# Designing a nanobody against a Paraburkholderia DUF971 protein

The surface this nanobody covered on the DUF971 domain-containing protein from Paraburkholderia was made of two exposed strands, the N-terminal tail, a loop containing methionine, glycine and tyrosine, and the start of a helix. The binder's CDR3 ran along the first strand, while CDR1 and CDR2 gathered around the loop. Nothing was measured in a lab, so every structure and outcome here is a computed prediction.

Target sequence: MNTPLEVRNAPDALSLVWPSGETQRFAHADLRRACPCAACRSARLGGNTLEIAEAIRVREIAPMGYGVQLVFSDGHDRGIFPWRWFEQFDARR

Starting nanobody: QVQLVESGGGSVQAGGSLRLSCAASGTILSNYVVGWFRQAPGKEREGVAALNWARGATYYADSVKGRFTVSLDNAKNTVYLQMNSLKPEDTALYYCAAFEVRGTDYTIRYLKTYWGQGTQVTVSA

Here is the predicted structure of the unmutated complex.
């Protein structure tokens, strides 16, 4: 299991730095749309498109060991993104 | 020197319960993000549950949500994993880990991770 060296919540993006030296950046709205919590995943599988404002922000980040919790400005706080999620996203590039 | 020692593993029939313990020495677990992980033969290690004491937050993998509960006893410096309604699929070597993390609301840096040696859980049909 890879753990990033740093997770930074910038005003426009969330960035990660990995031990390999690789970096990733994610727009806050993209993270909200892709939230892996059960409710969000169920909505996507049911074909429902969530209306997410482009002004949405990650308000708070919290470490969870095997991932990071993101608390969004719309009050959504159930999003815990495991490190595997970030690794899988990068693998599609 | 930080040491984590797991205990409480064993064999149980499906539907049974076990409580795993992870006792720490050389540090105070409430200063860490503490997690439970498991690895079945031939599979990758996966996160099962985590506890961020400072934030009062817990997390559970979907496969164990509603069946497993993580908690910490500060006085005993011990984190627990209560495992109920066990299934054969839960058979694995279970590890605890303590993640040393520093940061603010804007930046989190992951420093050192301490791992226990693991305790075996075997669930028979």

Numbering is sequential along each chain and does not follow an antibody scheme. All replacements were in the binder, and each mutant was built on the current lead and compared with it.

## CDR3 and the acidic strand residues

Computed ranking of Asn31→Thr, Arg102→Glu and Asp105→Ser placed the mutant level with the starting design. Binder Asn31 and Arg102 had no stable contacts, while Asp105 sat near the like charge of target Glu60. Removing that repulsion might have helped, but the mutant's pose was too uncertain to interpret, and it was set aside.

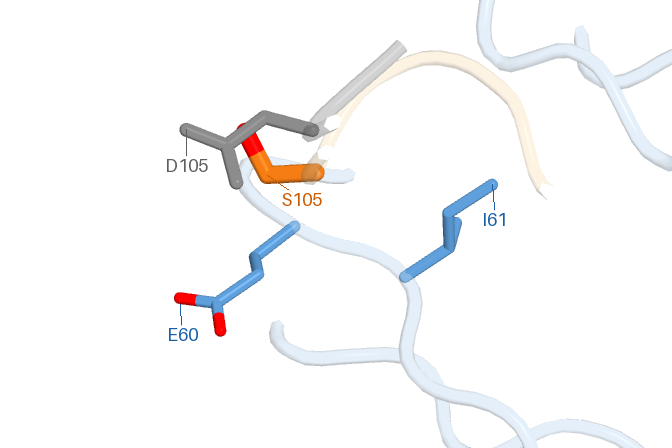
Asp105→Ser near target Glu60 and Ile61, with the old side chain gray, the new one orange and target residues blue. Each close-up shows one of several predicted models, with close polar atoms joined by dashes; some don't hold up in repeat predictions, and the text doesn't count them.

The bottom line on Phe99→Ile was no predicted change in binding. The smaller side chain still lay against target Gly65 but no longer reached Met1. Binder Tyr59 gained a hydrogen bond to target Gln69, while binder Asn52 lost one to the target's Pro63 backbone, so gains and losses may have cancelled. Phe99 stayed.

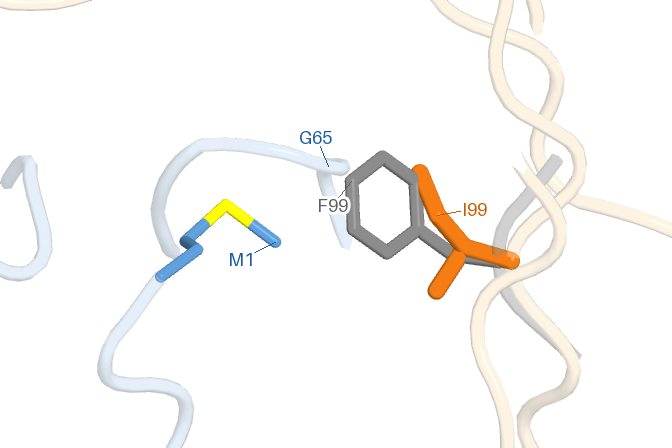
Phe99→Ile with target Met1 and Gly65.

The model suggested that Arg55→Lys, Asp105→Trp and Arg109→His left affinity about where it was. Lys55 preserved the salt bridge to target Glu60, Trp105 replaced the charge repulsion with packing against target Arg59 and Glu60, and His109 held target Glu6 by a hydrogen bond instead of a salt bridge. Both glutamates still had partners, which may explain the tolerance. None was kept.

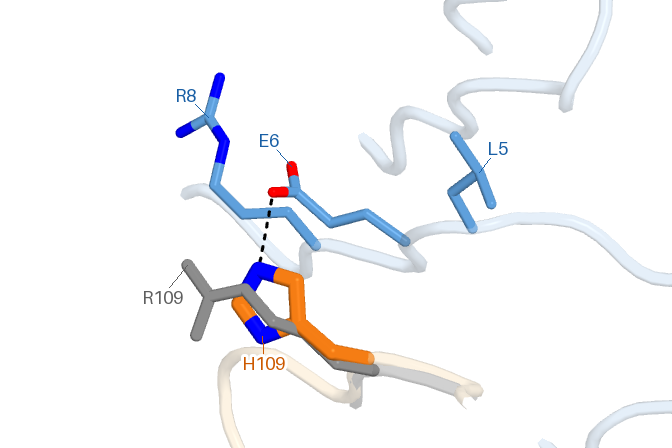
Arg109→His with target Leu5, Glu6 and Arg8.

## Around the target's Pro63–Tyr66 loop

The Ala50→Tyr variant probably bound worse, going by the prediction. Binder Ala50 in CDR2 had rested against target Tyr66, and a phenol ring may simply have been too large for that space. No reliable pose emerged to check this, and alanine stayed.

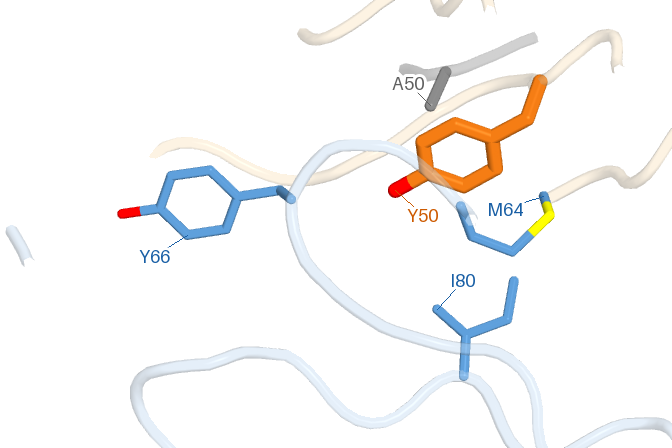
Ala50→Tyr with target Met64, Tyr66 and Ile80.

Phe99→Tyr and Tyr106→Asn, placed together in CDR3, shifted predicted binding favorably. Tyr99 gave up the contact with target Met1 but hydrogen-bonded to the backbone of Gly65, a glycine with no side chain to shield it. Asn106 kept the backbone pairing with target Asn9 and added packing and another hydrogen bond there, as suits two neighboring amides. This mutant alone could not divide the credit, and the pair became the current lead.

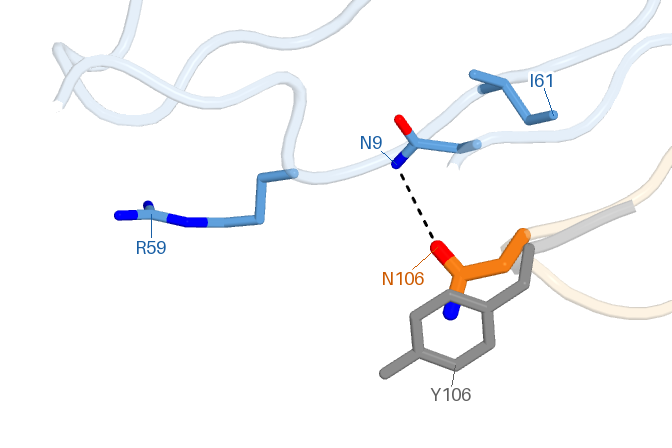
Tyr106→Asn with target Asn9, Arg59 and Ile61.

With Val33→Pro, predicted affinity rose sharply. This CDR1 position lay against target Pro63 and Met64 both before and after, so the new contacts were elsewhere: binder Ala50 reached target Gly65, binder Arg55 hydrogen-bonded to target Gln69, and binder Tyr99 met target Thr3. Proline restricts the backbone while offering a compact nonpolar ring, and it may have seated the neighboring loops better. It was carried forward.

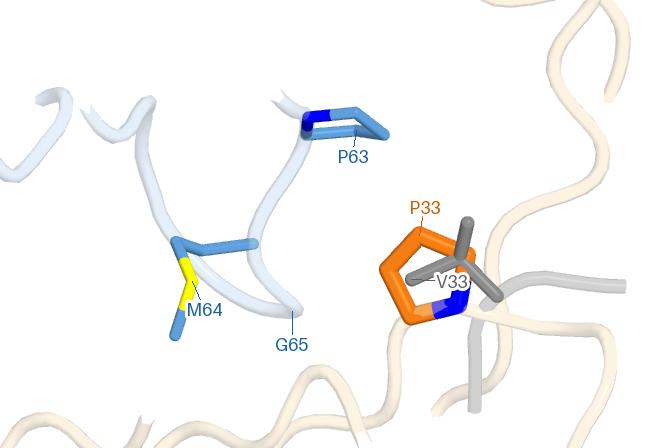
Val33→Pro with target Pro63, Met64 and Gly65.

## CDR2 and the two ends of the CDR3 strand

Computed ranking put Arg55→Asn, Tyr59→Arg and Tyr110→Ile far below the current lead. Asn55 lost both the salt bridge to target Glu60 and the hydrogen bond to Gln69. Arg59 found the backbone of target Arg78 but left Tyr66 and Pro82, and Ile110 no longer reached target Pro63. With three sites disturbed at once, none could take the blame alone.

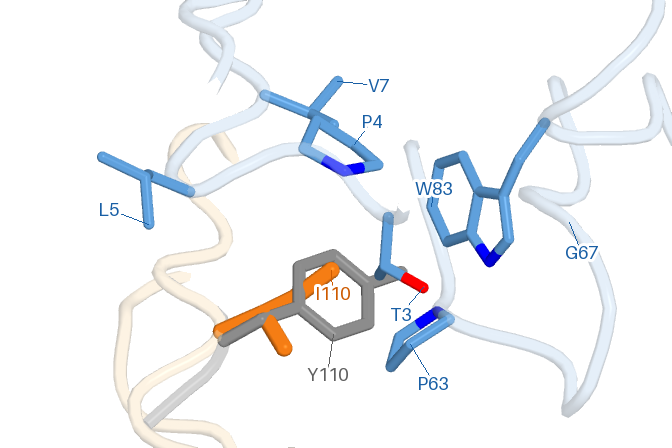
Tyr110→Ile with target Thr3, Pro4, Leu5, Pro63 and Trp83.

For Asn31→Thr, Ala57→Ser and Asp105→Ser, the bottom line was improved predicted binding. Ser57 stayed against target Met64 and added a hydrogen bond to Gln69, with little extra bulk. Where Asp105 had only grazed target Ile61, Ser105 paired with it backbone to backbone, perhaps more easily without a negative charge near Glu60. Position 31 remained out of steady contact. All three entered the current lead, their separate shares unknown.

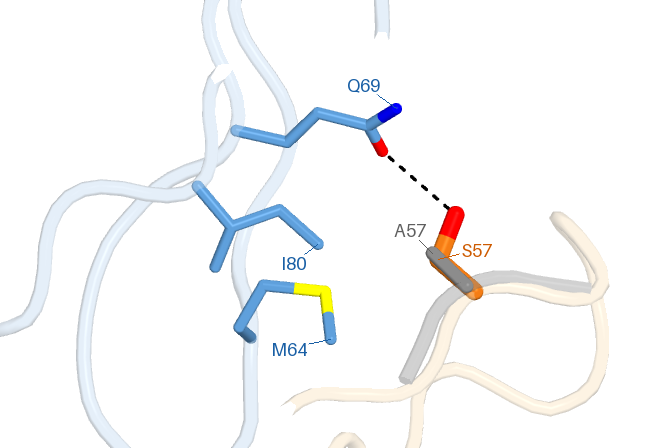
Ala57→Ser with target Met64, Gln69 and Ile80.

The model suggested that Tyr59→Asn, Ser105→Thr and Thr107→Ala left affinity essentially unchanged. Asn59 traded contact with target Pro82 for hydrogen bonds to Tyr66, and Thr105 preserved the pairing with target Ile61 while touching Glu60. Ala107 lost the packing against target Glu6. The new contacts may have offset the lost ones, and the set was not adopted.

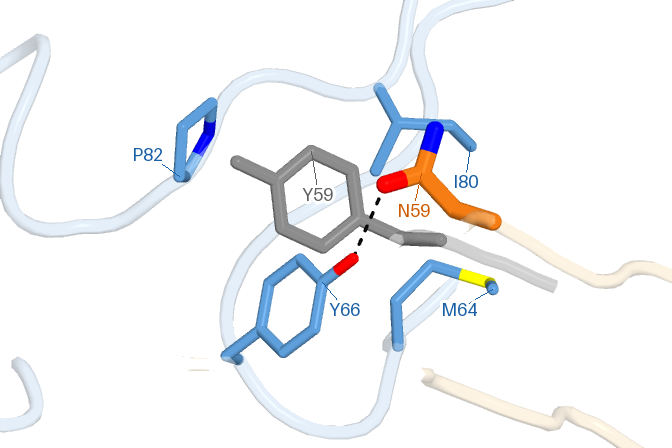
Tyr59→Asn with target Met64, Tyr66, Ile80 and Pro82.

The Asn106→Tyr variant, a return to the starting residue, was predicted to bind worse. The backbone pairing with target Asn9 survived, but the additional hydrogen bond and packing disappeared. As a single replacement, it showed that the predictions preferred asparagine here, most likely for its small polar amide. Asn106 stayed.

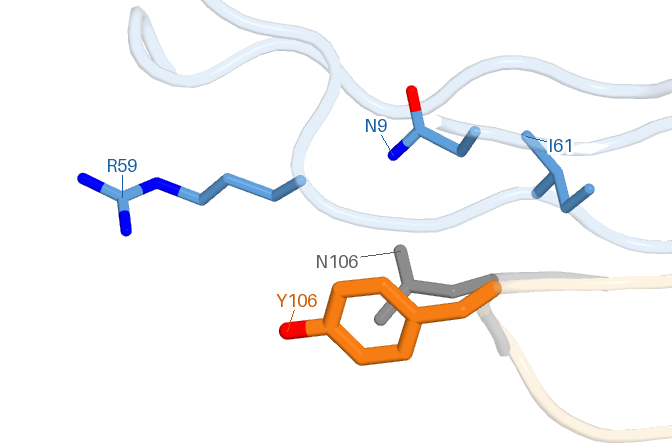
Asn106→Tyr with target Asn9, Arg59 and Ile61.

Tyr59→Leu, placed in the current lead, left predicted binding where it was. Leucine kept the contact with target Ile80 and exchanged Pro82 for Tyr66. Together with the asparagine result, this suggested that the patch did not need an aromatic ring from the binder. Tyr59 was retained.

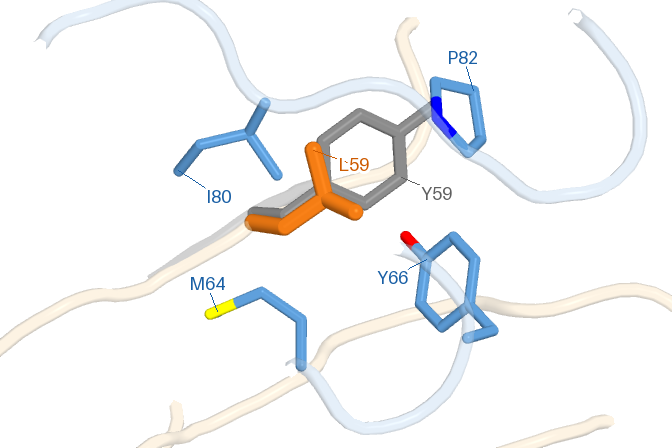
Tyr59→Leu with target Met64, Tyr66, Ile80 and Pro82.

With Thr58→Met and Tyr110→Met, predicted affinity fell steeply. Binder position 58 was marginal to the interface with either residue. Met110 kept the backbone pairing with target Leu5 and lay among Thr3, Pro4, Leu5 and Trp83, but missed Pro63. A flexible chain may have filled this site less well than a flat ring, although Met58 was not tested separately. Both were dropped.

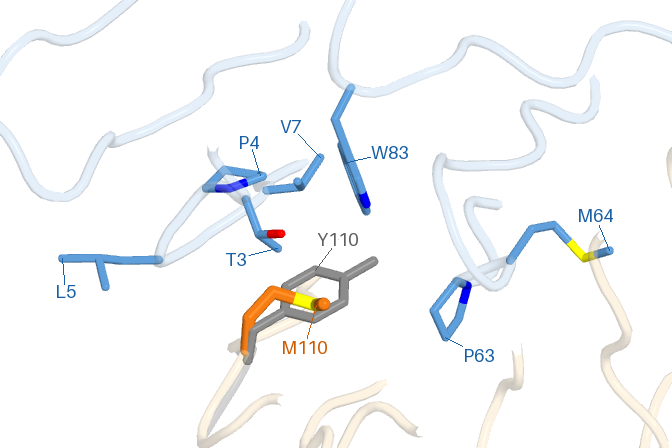
Tyr110→Met with target Thr3, Pro4, Leu5, Pro63 and Trp83.

Computed ranking placed Arg55→Thr with Ser57→Ile far beneath the current lead. Arginine had spanned target Glu60, Ala62 and Gln69, whereas the short threonine made no lasting contact. Ile57 touched target Ile80 instead of Met64 and had no hydroxyl for Gln69. CDR2 thus lost its polar links to both Glu60 and Gln69, a plausible reason for the drop.

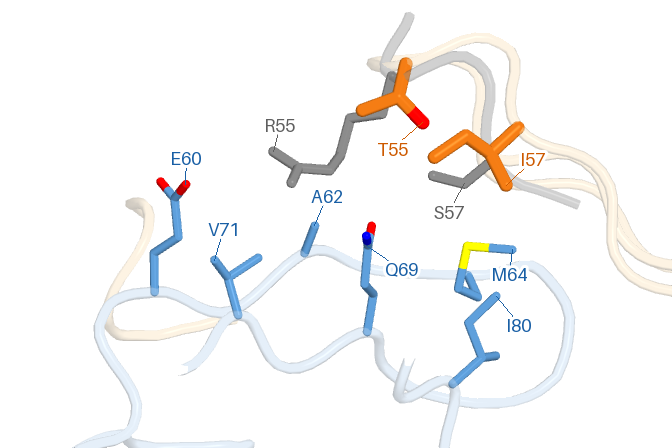
Ser57→Ile and Arg55→Thr with target Glu60, Ala62, Met64, Gln69 and Ile80.

The bottom line on Ser105→Phe and Tyr110→Val was much poorer predicted binding. Phe105 kept the backbone pairing with target Ile61 and leaned on Glu60. Val110 still paired with target Leu5 and touched Thr3, but fell short of Pro4, Pro63 and Trp83. That emptied site was the likelier cause, though binder Ser57 also lost its bond to target Gln69. The current lead stood.

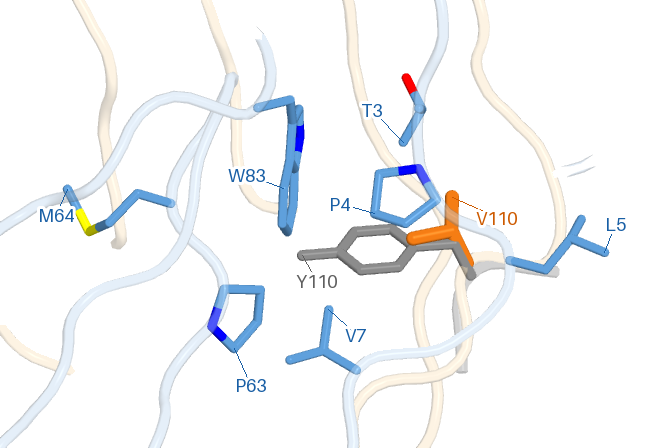
Tyr110→Val with target Thr3, Pro4, Leu5, Pro63 and Trp83.

## Facing target Met64 and Gly65

The model suggested that Pro33→Ala and Tyr99→Asp left affinity far lower than before. Ala33 touched the same target residues, Pro63 and Met64, but lacked proline's rigidity. Asp99 only brushed target Thr3, Met64 and Gly65 and lost the hydrogen bond to the Gly65 backbone, putting a poorly paired charge where a ring had been. Either could have mattered, and neither was kept.

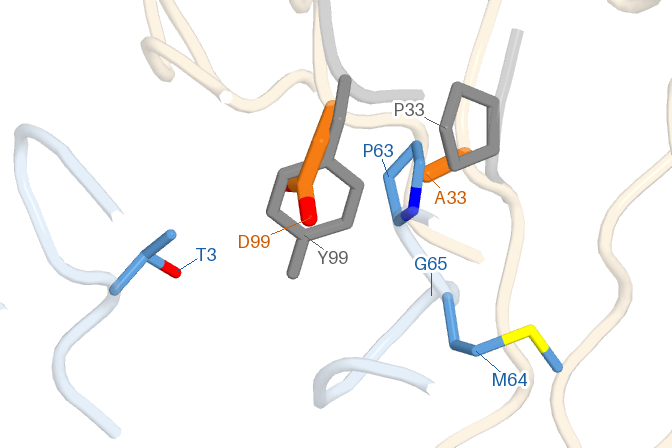
Pro33→Ala and Tyr99→Asp with target Thr3, Pro63, Met64 and Gly65.

The Gly35→Asp, Ser57→Arg and Thr104→Arg variant was expected to bind worse. Asp35 hydrogen-bonded to the backbone of target Gly65 and Tyr66, which glycine had not done. Arg57 added a salt bridge to target Asp77, and Arg104 made no stable contact. However, binder Ala50 came away from target Met64 and Gly65, and binder Arg55 lost target Gln69. Crowding or the cost of burying aspartate may have outweighed the new bonds, and the set was dropped.

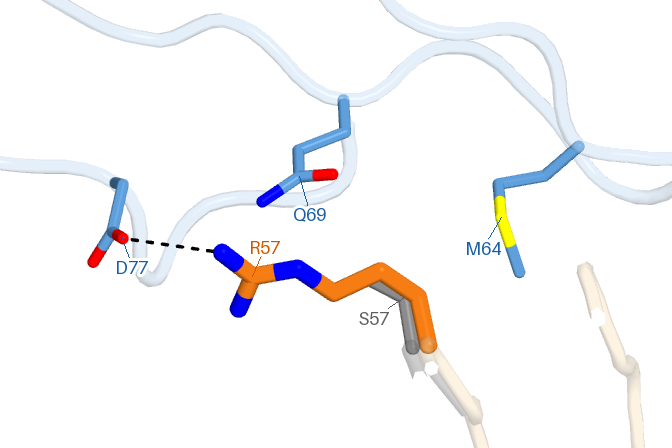
Ser57→Arg with target Met64, Gln69 and Asp77.

Val34→His, Ala50→Gln and Arg55→Asn, placed in the current lead, shifted predicted binding very unfavorably. His34 lost valine's faint touch on target Gly65. Gln50 hydrogen-bonded to that glycine's backbone, but binder Pro33 lost target Met64 and binder Asn52 lost its bond to target Pro63, hinting that the larger residue displaced the loop. Asn55 offered target Glu60 only a neutral hydrogen bond and missed Gln69. None was retained.

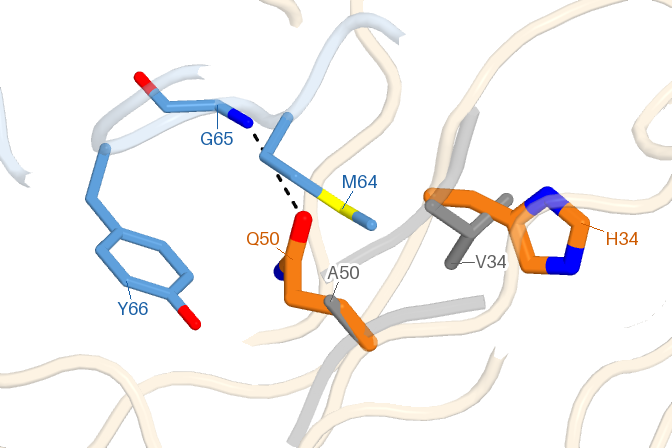
Ala50→Gln and Val34→His with target Met64, Gly65 and Tyr66, the old binder laid onto the new pose.

## CDR3 beside target Glu6 and Arg8

With Trp53→Tyr, Gly103→Ala and Thr107→Tyr, predicted affinity rose. Binder position 53 had no steady contact either way, and Ala103 just grazed target Pro63. Threonine had only rested against target Glu6, but Tyr107 hydrogen-bonded to it and also lay against Arg8, whose long side chain suits an aromatic neighbor. That made Tyr107 the likeliest contributor, though it was not isolated. All three were carried forward.

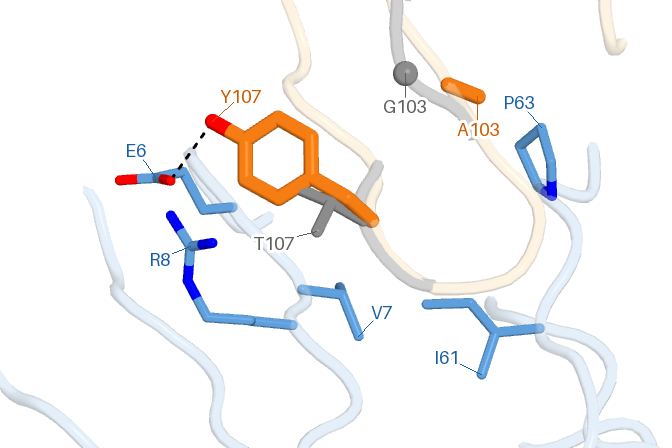
Thr107→Tyr and Gly103→Ala with target Glu6, Val7, Arg8, Ile61 and Pro63.

Computed ranking put Ala103→Ile, Asn106→Asp and Tyr107→Phe below the current lead. Ile103 pressed more fully against target Pro63, but Asp106 kept only the backbone pairing with target Asn9, and Phe107 had no hydroxyl for target Glu6. Binder Ser105 also lost its pairing with target Ile61. The lost hydrogen bonds probably outweighed the extra packing.

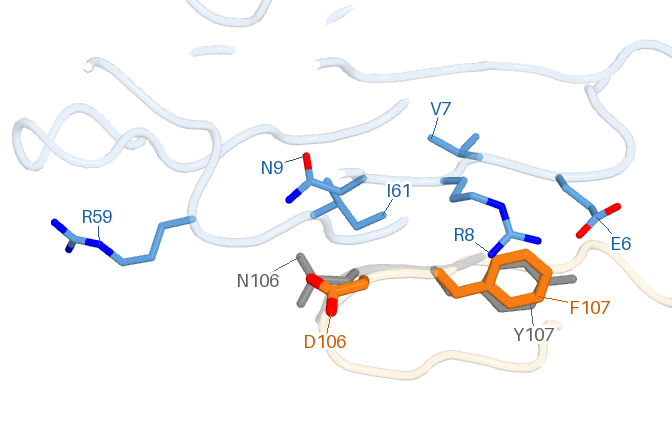
Asn106→Asp and Tyr107→Phe with target Glu6, Arg8, Asn9 and Ile61.

## The whole interface

The best design carried Asn31→Thr, Val33→Pro, Trp53→Tyr, Ala57→Ser, Phe99→Tyr, Gly103→Ala, Asp105→Ser, Tyr106→Asn and Thr107→Tyr. It was predicted to bind far better than the starting nanobody, with a confidently modelled interface.

Final nanobody: QVQLVESGGGSVQAGGSLRLSCAASGTILSTYPVGWFRQAPGKEREGVAALNYARGSTYYADSVKGRFTVSLDNAKNTVYLQMNSLKPEDTALYYCAAYEVRATSNYIRYLKTYWGQGTQVTVSA

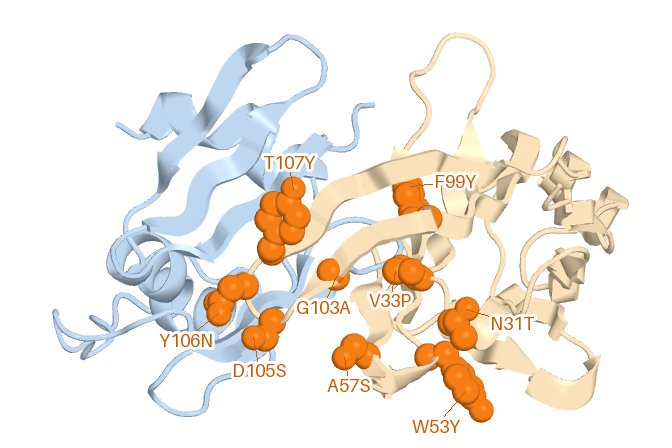
The final complex, with the target pale blue, the binder pale orange and the side chains that differ from the start as orange spheres.

Along the target's strands, the predictions favored a CDR3 that paired its backbone with Leu5, Val7, Asn9 and Ile61. The preferred binder side chains were asparagine at 106 for target Asn9, tyrosine at 107 for target Glu6 and Arg8, and tyrosine at 110 against target Thr3, Pro4 and Trp83. Binder Ile108 and Arg109 completed this edge, covering target Ile61 to Pro63 and forming a salt bridge with Glu6, respectively.

Around the target's Pro63–Tyr66 loop, they favored a close fit: proline at binder position 33, a small residue at 50, and tyrosine at 99 to reach the Gly65 backbone. Target Glu60 and Gln69 suited a long positive side chain at binder 55, with serine at 57 and a neutral residue at 105. Binder position 59 was more forgiving.

The predictions argued against bulk at binder position 50, short neutral residues at 55, aspartate at 35 or 99, and nonaromatic residues at 110, although most of that evidence came from combined replacements. New hydrogen bonds did not pay off when the existing fit around target Met64 and Gly65 was lost.